Target, Thoeris anti-defense 2-like domain-containing protein: MNIQEATKLAMEKGISIRRENQDVYGILPTNLQRYQCLVVSRHYKKKRQTAAGRWQPSADDLIADDWILDY

Starting nanobody binder, numbered sequentially rather than by an antibody scheme: QVQLVESGGGSVQPGESLRLSCQASGRLEDINVTAWYRQAPGKQRELVARIYKYGLEIYGDSAWGRFTISRDNTRNTVYLQMTSLNVEDTAVYYCNGIEYLSPNAEDVDNYWGRGTQVTVSS

Predicted complex (target, then binder):
């Protein structure tokens, strides 16, 4: 998926997105002023989920087509 | 399927507190995301607070600093502690749960309660 498709689904499902070949963290998208898009630990590998800060995308991230849902 | 039943709503004066409860009919531990939403007359439903099964908490812009969400898996209950209430908090408050049905969460079950009325008036 491109970032637009992935972000829409993630917001509907209350879930994160990630690049397919990156398995360290997820991006939790929000429209909330305090949060925006958050970098979060991937909770399925750990029983503890935490936020690491606001996401700072690269240009490659914005144009990528390998975005997938991450839970 | 899981049923969610809200309780604890009522009428209070500005500045007072209320605690809402949402009891799940099944194991709350199986529900990945739980949240409170609210809807006032003539407004769209908005997120109040969300808590993920493994502890991440997200608060809506109007709730941050005043409201606290929590989960008690032993009692199968999600709570919303509301403090410093004002008239703008008057709404029907809904409990929501999302259960992931696959490892990648491509399929989910989405559960909604019937809501509980909170009224803040002088």
């Amino acid at each position: 998926m491109n970032i637009q498709e992935a972000t829409k689904l993630a917001m509907e499902k209350g879930i994160s997105i990630r690049r397919e070949n990156q398995d360290v963290y997820g991006i939790l998208p929000t429209n909330l002023q305090r949060y925006q898009c958050l970098v979060v630990s991937r909770h399925y590998k750990k029983k503890r989920q935490t936020a690491a800060g606001r996401w700072q995308p690269s240009a490659d991230d914005l144009i990528a087509d390998d975005w997938i849902l991450d839970y | 399927q899981v049923q969610l039943v809200e309780s604890g709503g009522g009428s209070v004066q500005p500045g007072e507190s209320l605690r809402l409860s949402c009891q799940a009919s099944g194991r709350l531990e199986d529900i990945n995301v739980t949240a409170w939403y609210r809807q006032a007359p003539g407004k769209q439903r908005e997120l109040v607070a969300r808590i993920y099964k493994y502890g991440l908490e997200i608060y809506g812009d109007s709730a941050w600093g005043r409201f606290t969400i929590s989960r008690d898996n032993t009692r199968n209950t999600v709570y919303l502690q509301m403090t410093s209430l004002n008239v703008e908090d008057t709404a029907v408050y809904y409990c929501n749960g999302i259960e992931y049905l696959s490892p990648n969460a491509e399929d989910v079950d989405n559960y909604w309660g019937r809501g509980t009325q909170v009224t803040v008036s002088s």

Nothing here is measured: every structure and every effect on binding is a model's prediction.

## Mutant 1: position 106

The substitution p.Glu106Thr changes a residue in the binder's CDR3 whose backbone hydrogen-bonds to target Lys13. Judged against the incumbent, here the starting design, the mutant's predicted hold is neither firmer nor looser. Thr106 keeps the bond, which runs through the main chain and apparently does not need glutamate. The incumbent stays.

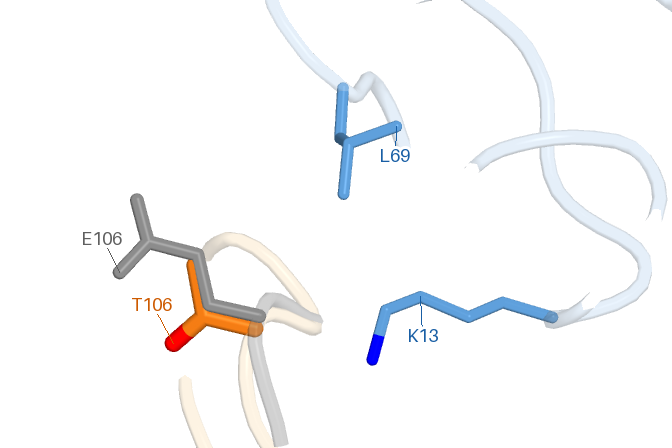
Close-up of p.Glu106Thr near target Lys13 and Leu69, with the old side chain gray, the new one orange and target residues blue. Dashes in these pictures mark polar contacts in a single prediction; the description keeps to bonds found in a majority of the models.

## Mutant 2: position 58

In CDR2, Ile58 rests against target Leu28 and Tyr35. With p.Ile58Trp under evaluation, the result is a far looser predicted binder than the incumbent. No reliable docked arrangement emerges. Tryptophan is also hydrophobic, but its broad, rigid ring may not fit a space that suits isoleucine.

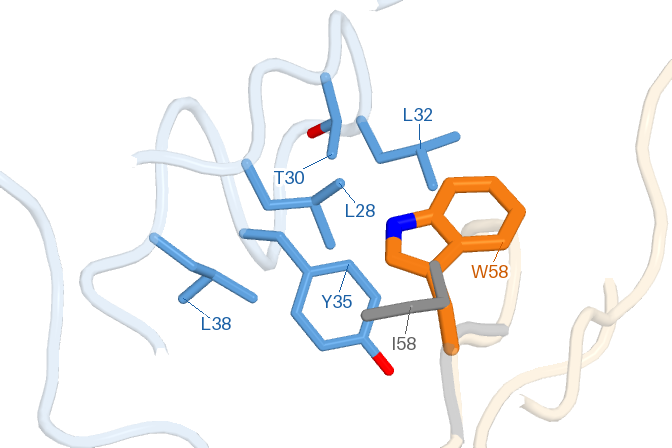
The p.Ile58Trp mutant laid onto the earlier pose, near target Leu28, Leu32 and Tyr35.

## Mutant 3: position 98

The substitution p.Ile98Lys replaces a CDR3 residue that only grazes target Lys13 and Gly14. Once it is made, the binder is expected to grip more tightly than the incumbent does. Lys98 packs against target Lys13. Despite their like charges, two lysines can lie together along their hydrocarbon stems, so reach is a plausible explanation. Elsewhere, binder Asp61 meets target Leu32 and binder Tyr100 bonds to the Lys13 backbone, while binder Asn104 leaves target Tyr71. This mutant becomes the incumbent.

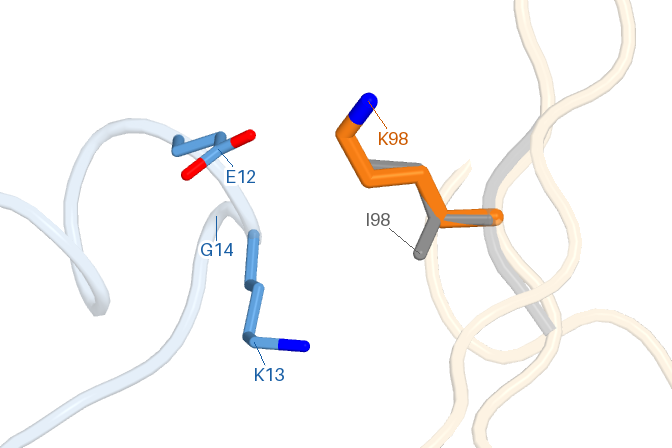
Close-up of p.Ile98Lys with target Glu12, Lys13 and Gly14.

## Mutant 4: position 100

Tyr100 in CDR3 hydrogen-bonds to the backbone of target Lys13 and Gly14 and lies against Ile15 and Tyr71. The p.Tyr100Pro mutant shows reduced predicted binding. Pro100 makes no lasting contact, and the binder shifts: its Leu47 reaches target Leu32, but its Tyr52, Leu56 and Ile58 lose contacts with Gly14, Gln49 and Leu28, respectively. Proline both removes a large side chain and constrains the backbone, which may reshape the loop.

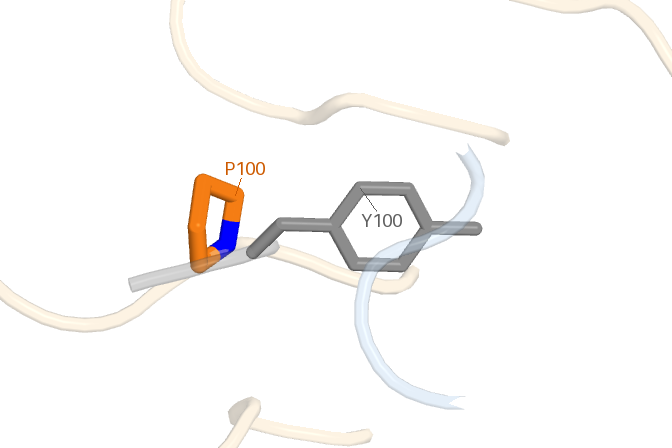
Close-up of p.Tyr100Pro, with the old binder laid onto the new pose and no target residue close enough to draw.

## Mutant 5: position 33

The substitution p.Val33Ile adds a carbon to a CDR1 side chain that just brushes target Gly14. The mutant's predicted affinity, set against the incumbent, comes out about even. Ile33 now packs against Gly14, but binder Tyr100 loses its Gly14 bond and its contact with target Tyr71, and binder Tyr54 stops packing against target Gln49. Gain and losses may cancel. Valine stays.

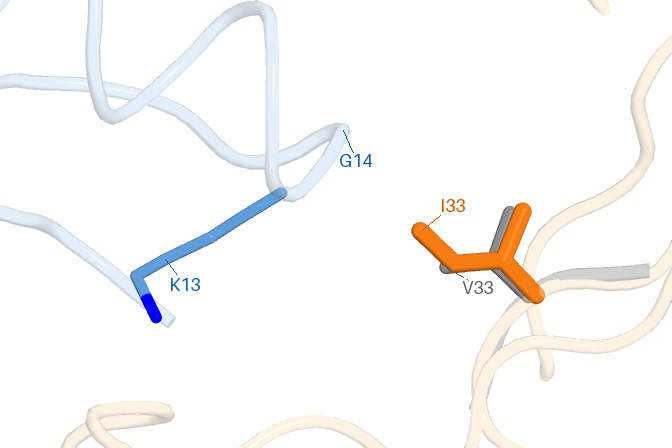
Close-up of p.Val33Ile with target Lys13 and Gly14.

## Mutant 6: position 53

Lys53 in CDR2 makes only glancing contact with target Gln49. In the p.Lys53Leu mutant, the binder's predicted hold is far weaker. The model cannot place it with confidence, and so faint an original contact does not explain why.

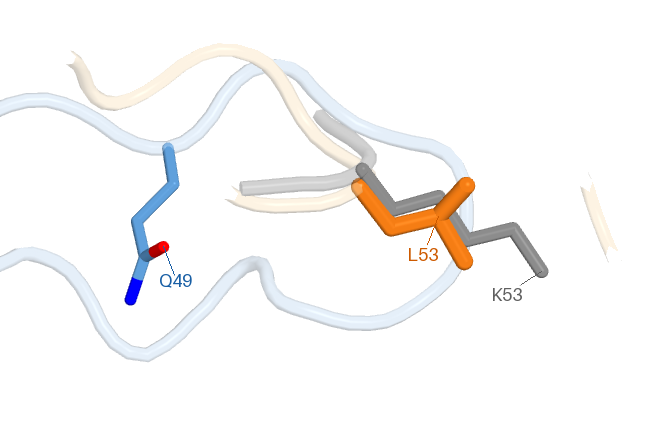
Close-up of p.Lys53Leu with target Gln49.

## Mutant 7: positions 52, 105 and 106

This mutant combines p.Tyr52Gln, p.Ala105Met and p.Glu106Thr. Tyr52 in CDR2 hydrogen-bonds to the target's Gly14 backbone and rests on Leu28 and Gln49. In CDR3, Ala105 touches target Tyr71, and the backbones of Ala105 and Glu106 both bond to Lys13.

Judged against the incumbent, the predicted hold is far looser, and no dependable pose is found. Losing a ring that supplies both packing and a hydrogen bond is a plausible cause, though this mutant does not isolate it.

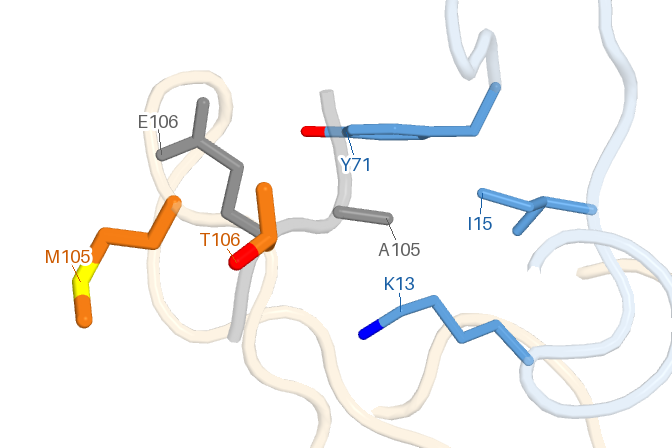
Substitutions p.Ala105Met and p.Glu106Thr laid onto the earlier pose, near target Lys13, Ile15 and Tyr71.

## Mutant 8: positions 50, 100 and 102

Here p.Arg50Ile accompanies p.Tyr100Ile and p.Ser102Asp. Arg50 in CDR2 skims target Gly14. In CDR3, Tyr100 engages target Lys13, Gly14, Ile15 and Tyr71, and the Ser102 backbone bonds to Tyr71.

The result is a much looser predicted binder than the incumbent, with no convincing placement. A positive charge is removed, a negative one added and an aromatic ring lost all at once, so their effects cannot be separated.

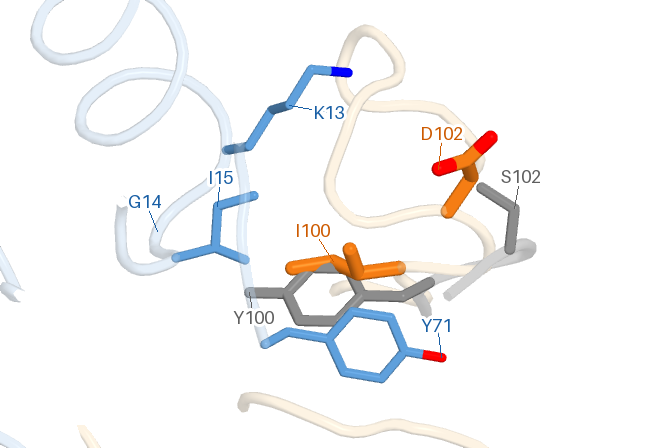
Substitutions p.Tyr100Ile and p.Ser102Asp laid onto the earlier pose, near target Lys13, Gly14, Ile15 and Tyr71.

## Mutant 9: positions 100, 105 and 106

The substitutions p.Tyr100Ile, p.Ala105Met and p.Glu106Thr now come together in CDR3. All three original residues hydrogen-bond to target Lys13. Tyr100 also contacts Gly14, Ile15 and Tyr71, and Ala105 touches Tyr71. Once the changes are made, the binder is expected to grip more tightly than the incumbent does.

Ile100 retains only the Tyr71 contact, and Thr106 keeps its Lys13 bond. Met105 gives up that bond but spreads across target Ile15, Leu69, Asp70 and Tyr71. Binder Asn32 gains packing and a backbone bond with Tyr71, while binder Tyr54 trades its packing on target Lys47, Arg48 and Gln49 for His43.

Flexible methionine plausibly suits this largely hydrophobic patch, but the credit belongs to the combination, which becomes the incumbent. Its success also points suspicion at p.Tyr52Gln in mutant 7, and at p.Arg50Ile or p.Ser102Asp in mutant 8.

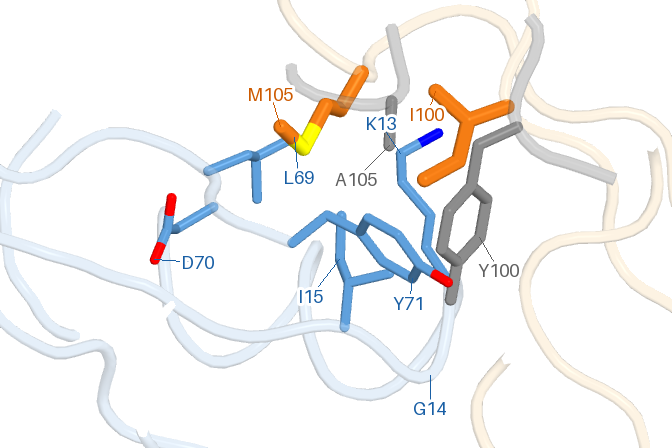
Close-up of p.Ala105Met and p.Tyr100Ile with target Lys13, Ile15, Leu69, Asp70 and Tyr71.

## Mutant 10: position 106

Thr106 bonds to target Lys13 through its backbone, and p.Thr106Ile swaps its hydroxyl for a larger, nonpolar group. The mutant shows greatly reduced predicted binding.

The Lys13 bond survives, and binder Tyr54 and Pro103 gain contacts with target Tyr44 and Tyr71, respectively. However, binder Asn32 lets go of Tyr71, and binder Tyr52 loses its bond to Gly14. Since glutamate and threonine perform alike, a polar side chain here may help keep the binder properly seated.

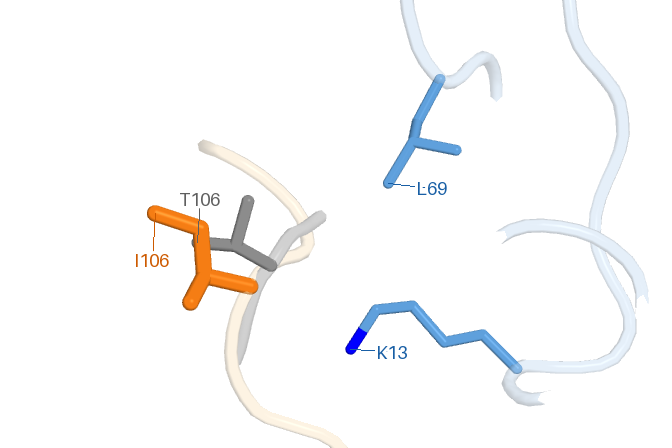
Close-up of p.Thr106Ile with target Lys13 and Leu69.

## Mutant 11: positions 32, 50 and 100

This mutant carries p.Asn32Ala, p.Arg50Pro and p.Ile100Leu. Asn32 in CDR1 and Ile100 in CDR3 both lie against target Tyr71, to which the Asn32 backbone also bonds, while Arg50 in CDR2 grazes Gly14.

Predicted affinity comes out far behind the incumbent's, and the docking is unresolved. Proline could distort the strand leading into the CDR2 loop, but altered packing around Tyr71 could also be responsible.

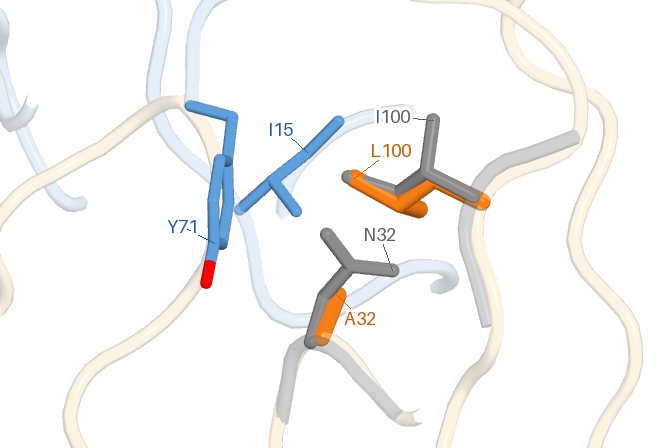
Substitutions p.Asn32Ala and p.Ile100Leu laid onto the earlier pose, near target Ile15 and Tyr71.

## Mutant 12: position 32

The substitution p.Asn32Phe puts an aromatic ring where asparagine packs against target Tyr71 and bonds to it through the backbone. In this mutant, the predicted hold is weaker.

Phe32 touches target Ile15 and Tyr71, but the hydrogen bond is gone. Binder Tyr54 moves from target His43 to Tyr44, Lys47 and Arg48. The ring may push the main chain out of bonding position, at a cost the extra packing does not repay.

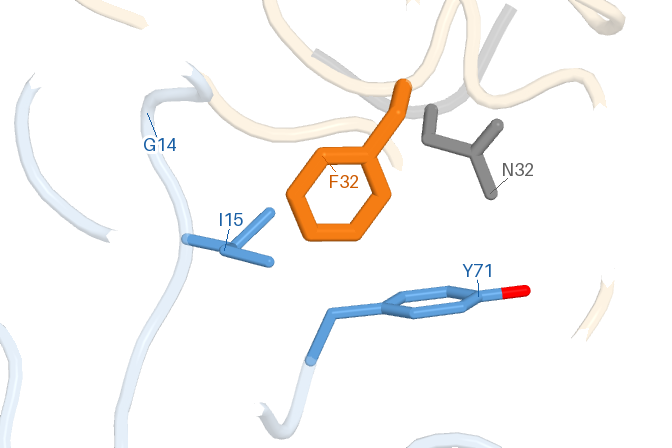
Close-up of p.Asn32Phe with target Gly14, Ile15 and Tyr71.

## Mutant 13: position 56

Leu56 in CDR2 nestles among target Val40, Gln49, Thr50 and Ala51. Judged against the incumbent, the p.Leu56Trp mutant's predicted hold is far looser. No trustworthy pose remains. Leucine is already closely surrounded, so tryptophan probably overfills the site.

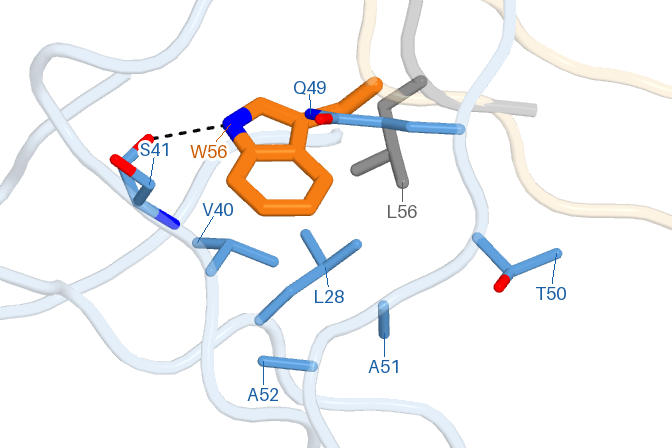
Close-up of p.Leu56Trp with target Val40, Gln49, Thr50 and Ala51.

## Mutant 14: position 54

Tyr54 in CDR2 touches target His43 and Tyr71 and shares a backbone-to-backbone hydrogen bond with Gln49. Evaluating p.Tyr54Ile gives a much looser predicted binder than the incumbent, one the model cannot dock reliably. Isoleucine lacks the ring's reach, and its branching near the main chain may disfavor the shape needed for that bond.

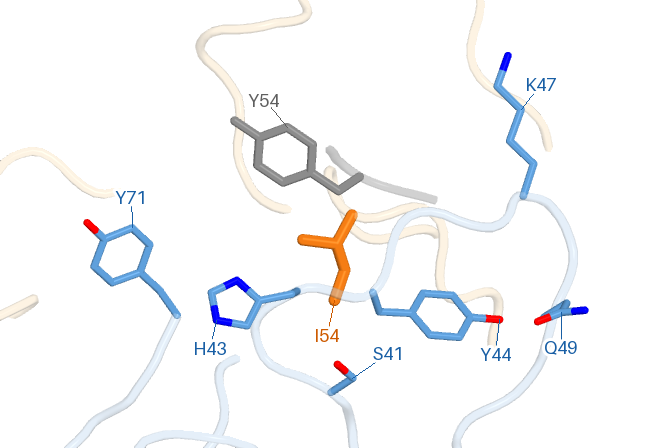
Close-up of p.Tyr54Ile with target His43, Lys47, Gln49 and Tyr71.

## Mutant 15: position 98

Lys98 in CDR3 lies against target Lys13. Once p.Lys98Ser is made, the binder is expected to grip far more loosely than the incumbent does. Serine scarcely reaches Lys13, much like the original isoleucine. Together these results suggest that length matters here, although a role for charge is not excluded.

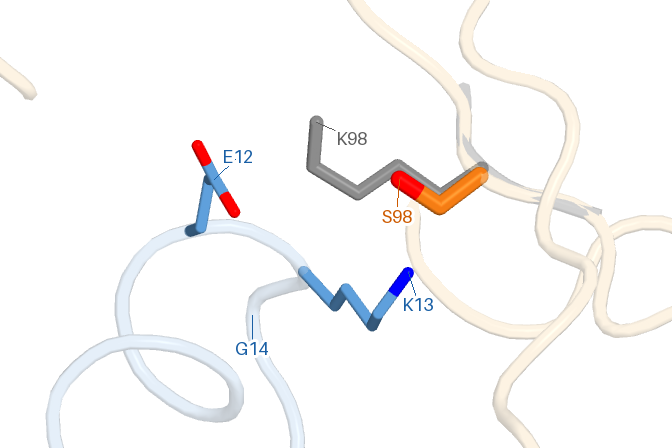
Close-up of p.Lys98Ser with target Glu12, Lys13 and Gly14.

## Mutant 16: position 33

The substitution p.Val33Ile returns in the current background, where Val33 lightly touches both Gly14 and Tyr71 of the target. The mutant shows improved predicted binding.

Ile33 packs against both residues, and binder Tyr54 leaves target His43 to regain its packing on Lys47, Arg48 and Gln49. In mutant 5, the same substitution coincided with lost Tyr100 contacts. With isoleucine now at position 100, the extra carbon may fill a gap without that cost. This mutant becomes the incumbent.

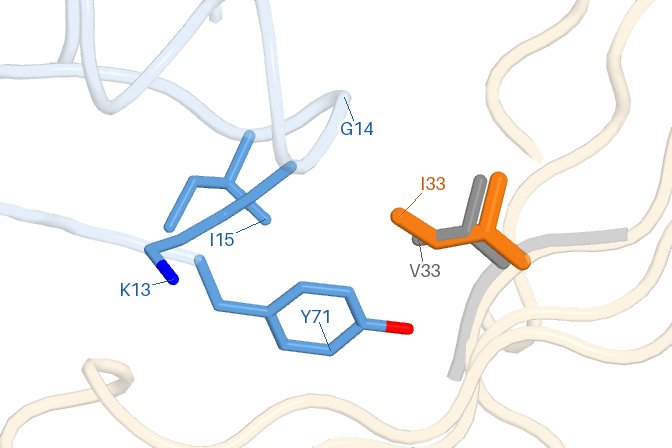
Close-up of p.Val33Ile with target Lys13, Gly14, Ile15 and Tyr71.

## Mutant 17: position 101

The substitution p.Leu101Val shortens a CDR3 residue that has no consistent contact with the target. Predicted affinity comes out about even with the incumbent's. Val101 also stays clear of the target, which likely explains the indifference. Leucine stays.

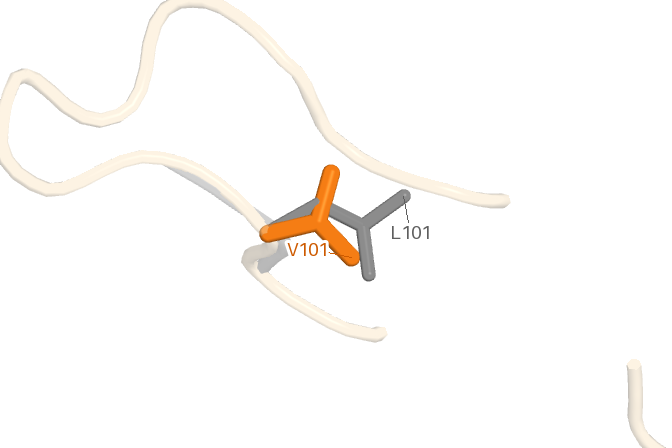
Close-up of p.Leu101Val, with no target residue close enough to draw.

## Mutant 18: position 57

Glu57 in CDR2 only brushes target Tyr35. In the p.Glu57Ile mutant, the predicted hold is essentially unchanged. Ile57 is just as peripheral, so trading charge for hydrophobicity seems to accomplish little. Glutamate stays.

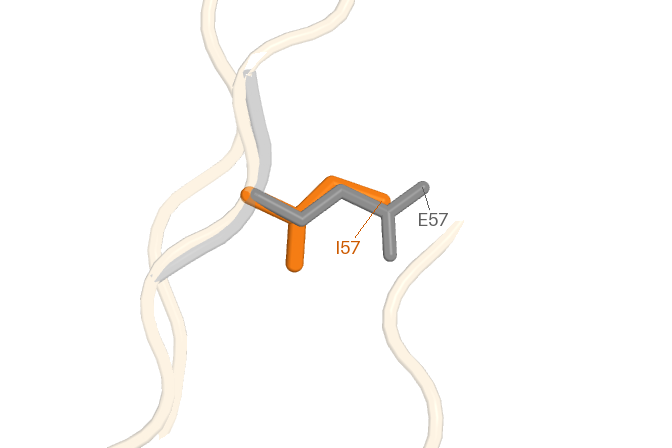
Close-up of p.Glu57Ile, with no target residue close enough to draw.

## Mutant 19: positions 32, 55 and 105

This mutant combines p.Asn32Trp, p.Gly55His and p.Met105Val. Asn32 in CDR1 packs and bonds with target Tyr71, Gly55 in CDR2 skims Gln49, and Met105 in CDR3 covers Ile15, Leu69, Asp70 and Tyr71. Judged against the incumbent, the predicted hold is looser.

Trp32 touches target Ile15, His43 and Tyr71 but loses the hydrogen bond. His55 meets Arg48, and Val105 gains a backbone bond to Lys13 while giving up Asp70. Binder Ile33 loses Tyr71, and binder Tyr54 exchanges Lys47 and Arg48 for His43. The pattern at position 32 echoes mutant 12, although no single substitution can be blamed.

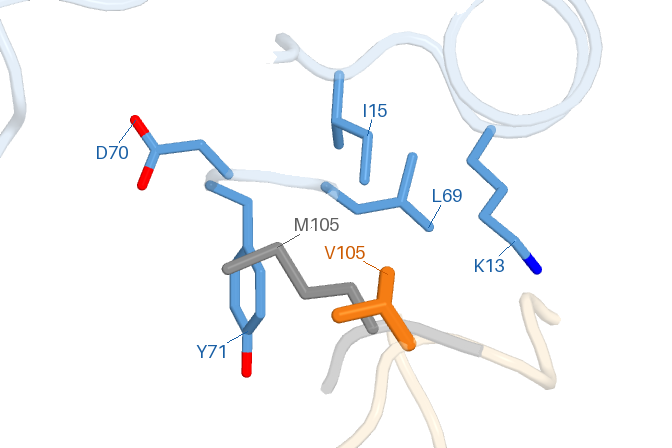
Close-up of p.Met105Val with target Lys13, Ile15, Leu69, Asp70 and Tyr71.

## The final design

The best design overall is mutant 16, carrying p.Val33Ile, p.Ile98Lys, p.Tyr100Ile, p.Ala105Met and p.Glu106Thr. Its predicted binding is far better than that of the starting design, with moderate confidence in the modelled interface.

Final sequence: QVQLVESGGGSVQPGESLRLSCQASGRLEDINITAWYRQAPGKQRELVARIYKYGLEIYGDSAWGRFTISRDNTRNTVYLQMTSLNVEDTAVYYCNGKEILSPNMTDVDNYWGRGTQVTVSS

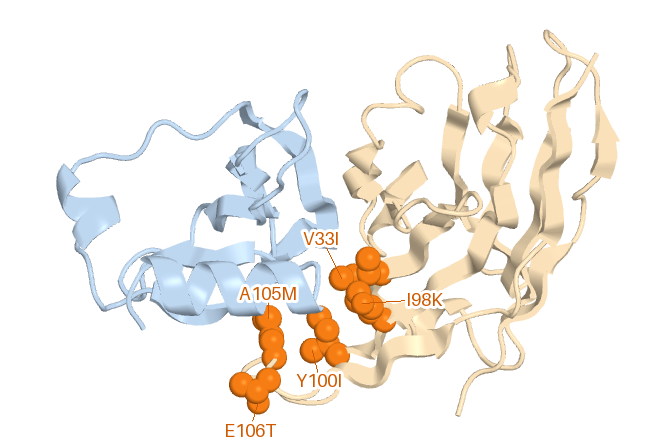
The whole final complex, with the target pale blue, the binder pale orange and side chains that differ from the start as orange spheres.

## What the target asks of a binder

Around target Gly14, Ile15 and Tyr71, the predictions favor aliphatic packing from binder Ile33, Ile100 and Met105 as a set, with compact Asn32 keeping its backbone bond to Tyr71. Beside target Lys13, they favor a long side chain at binder position 98, as lysine provides, and a polar residue at 106.

In CDR2, the predictions favor aromatic Tyr54 along target Lys47 to Gln49, with medium-sized hydrophobic residues nearby: Leu56 against Val40 and Ala51, and Ile58 against Leu28 and Tyr35. Binder Tyr52, which bonds to Gly14, also appears worth keeping. Binder Tyr59, Asp61 and Trp64 contact target Leu32 to Tyr35 and Val108 touches Lys13, but none is varied.

Positions 57 and 101 tolerate the changes tried. The predictions disfavor tryptophan at 56 or 58, large rings at 32, proline at 100, serine at 98, isoleucine at 54 or 106, and leucine at 53, even though Lys53 hardly meets the target.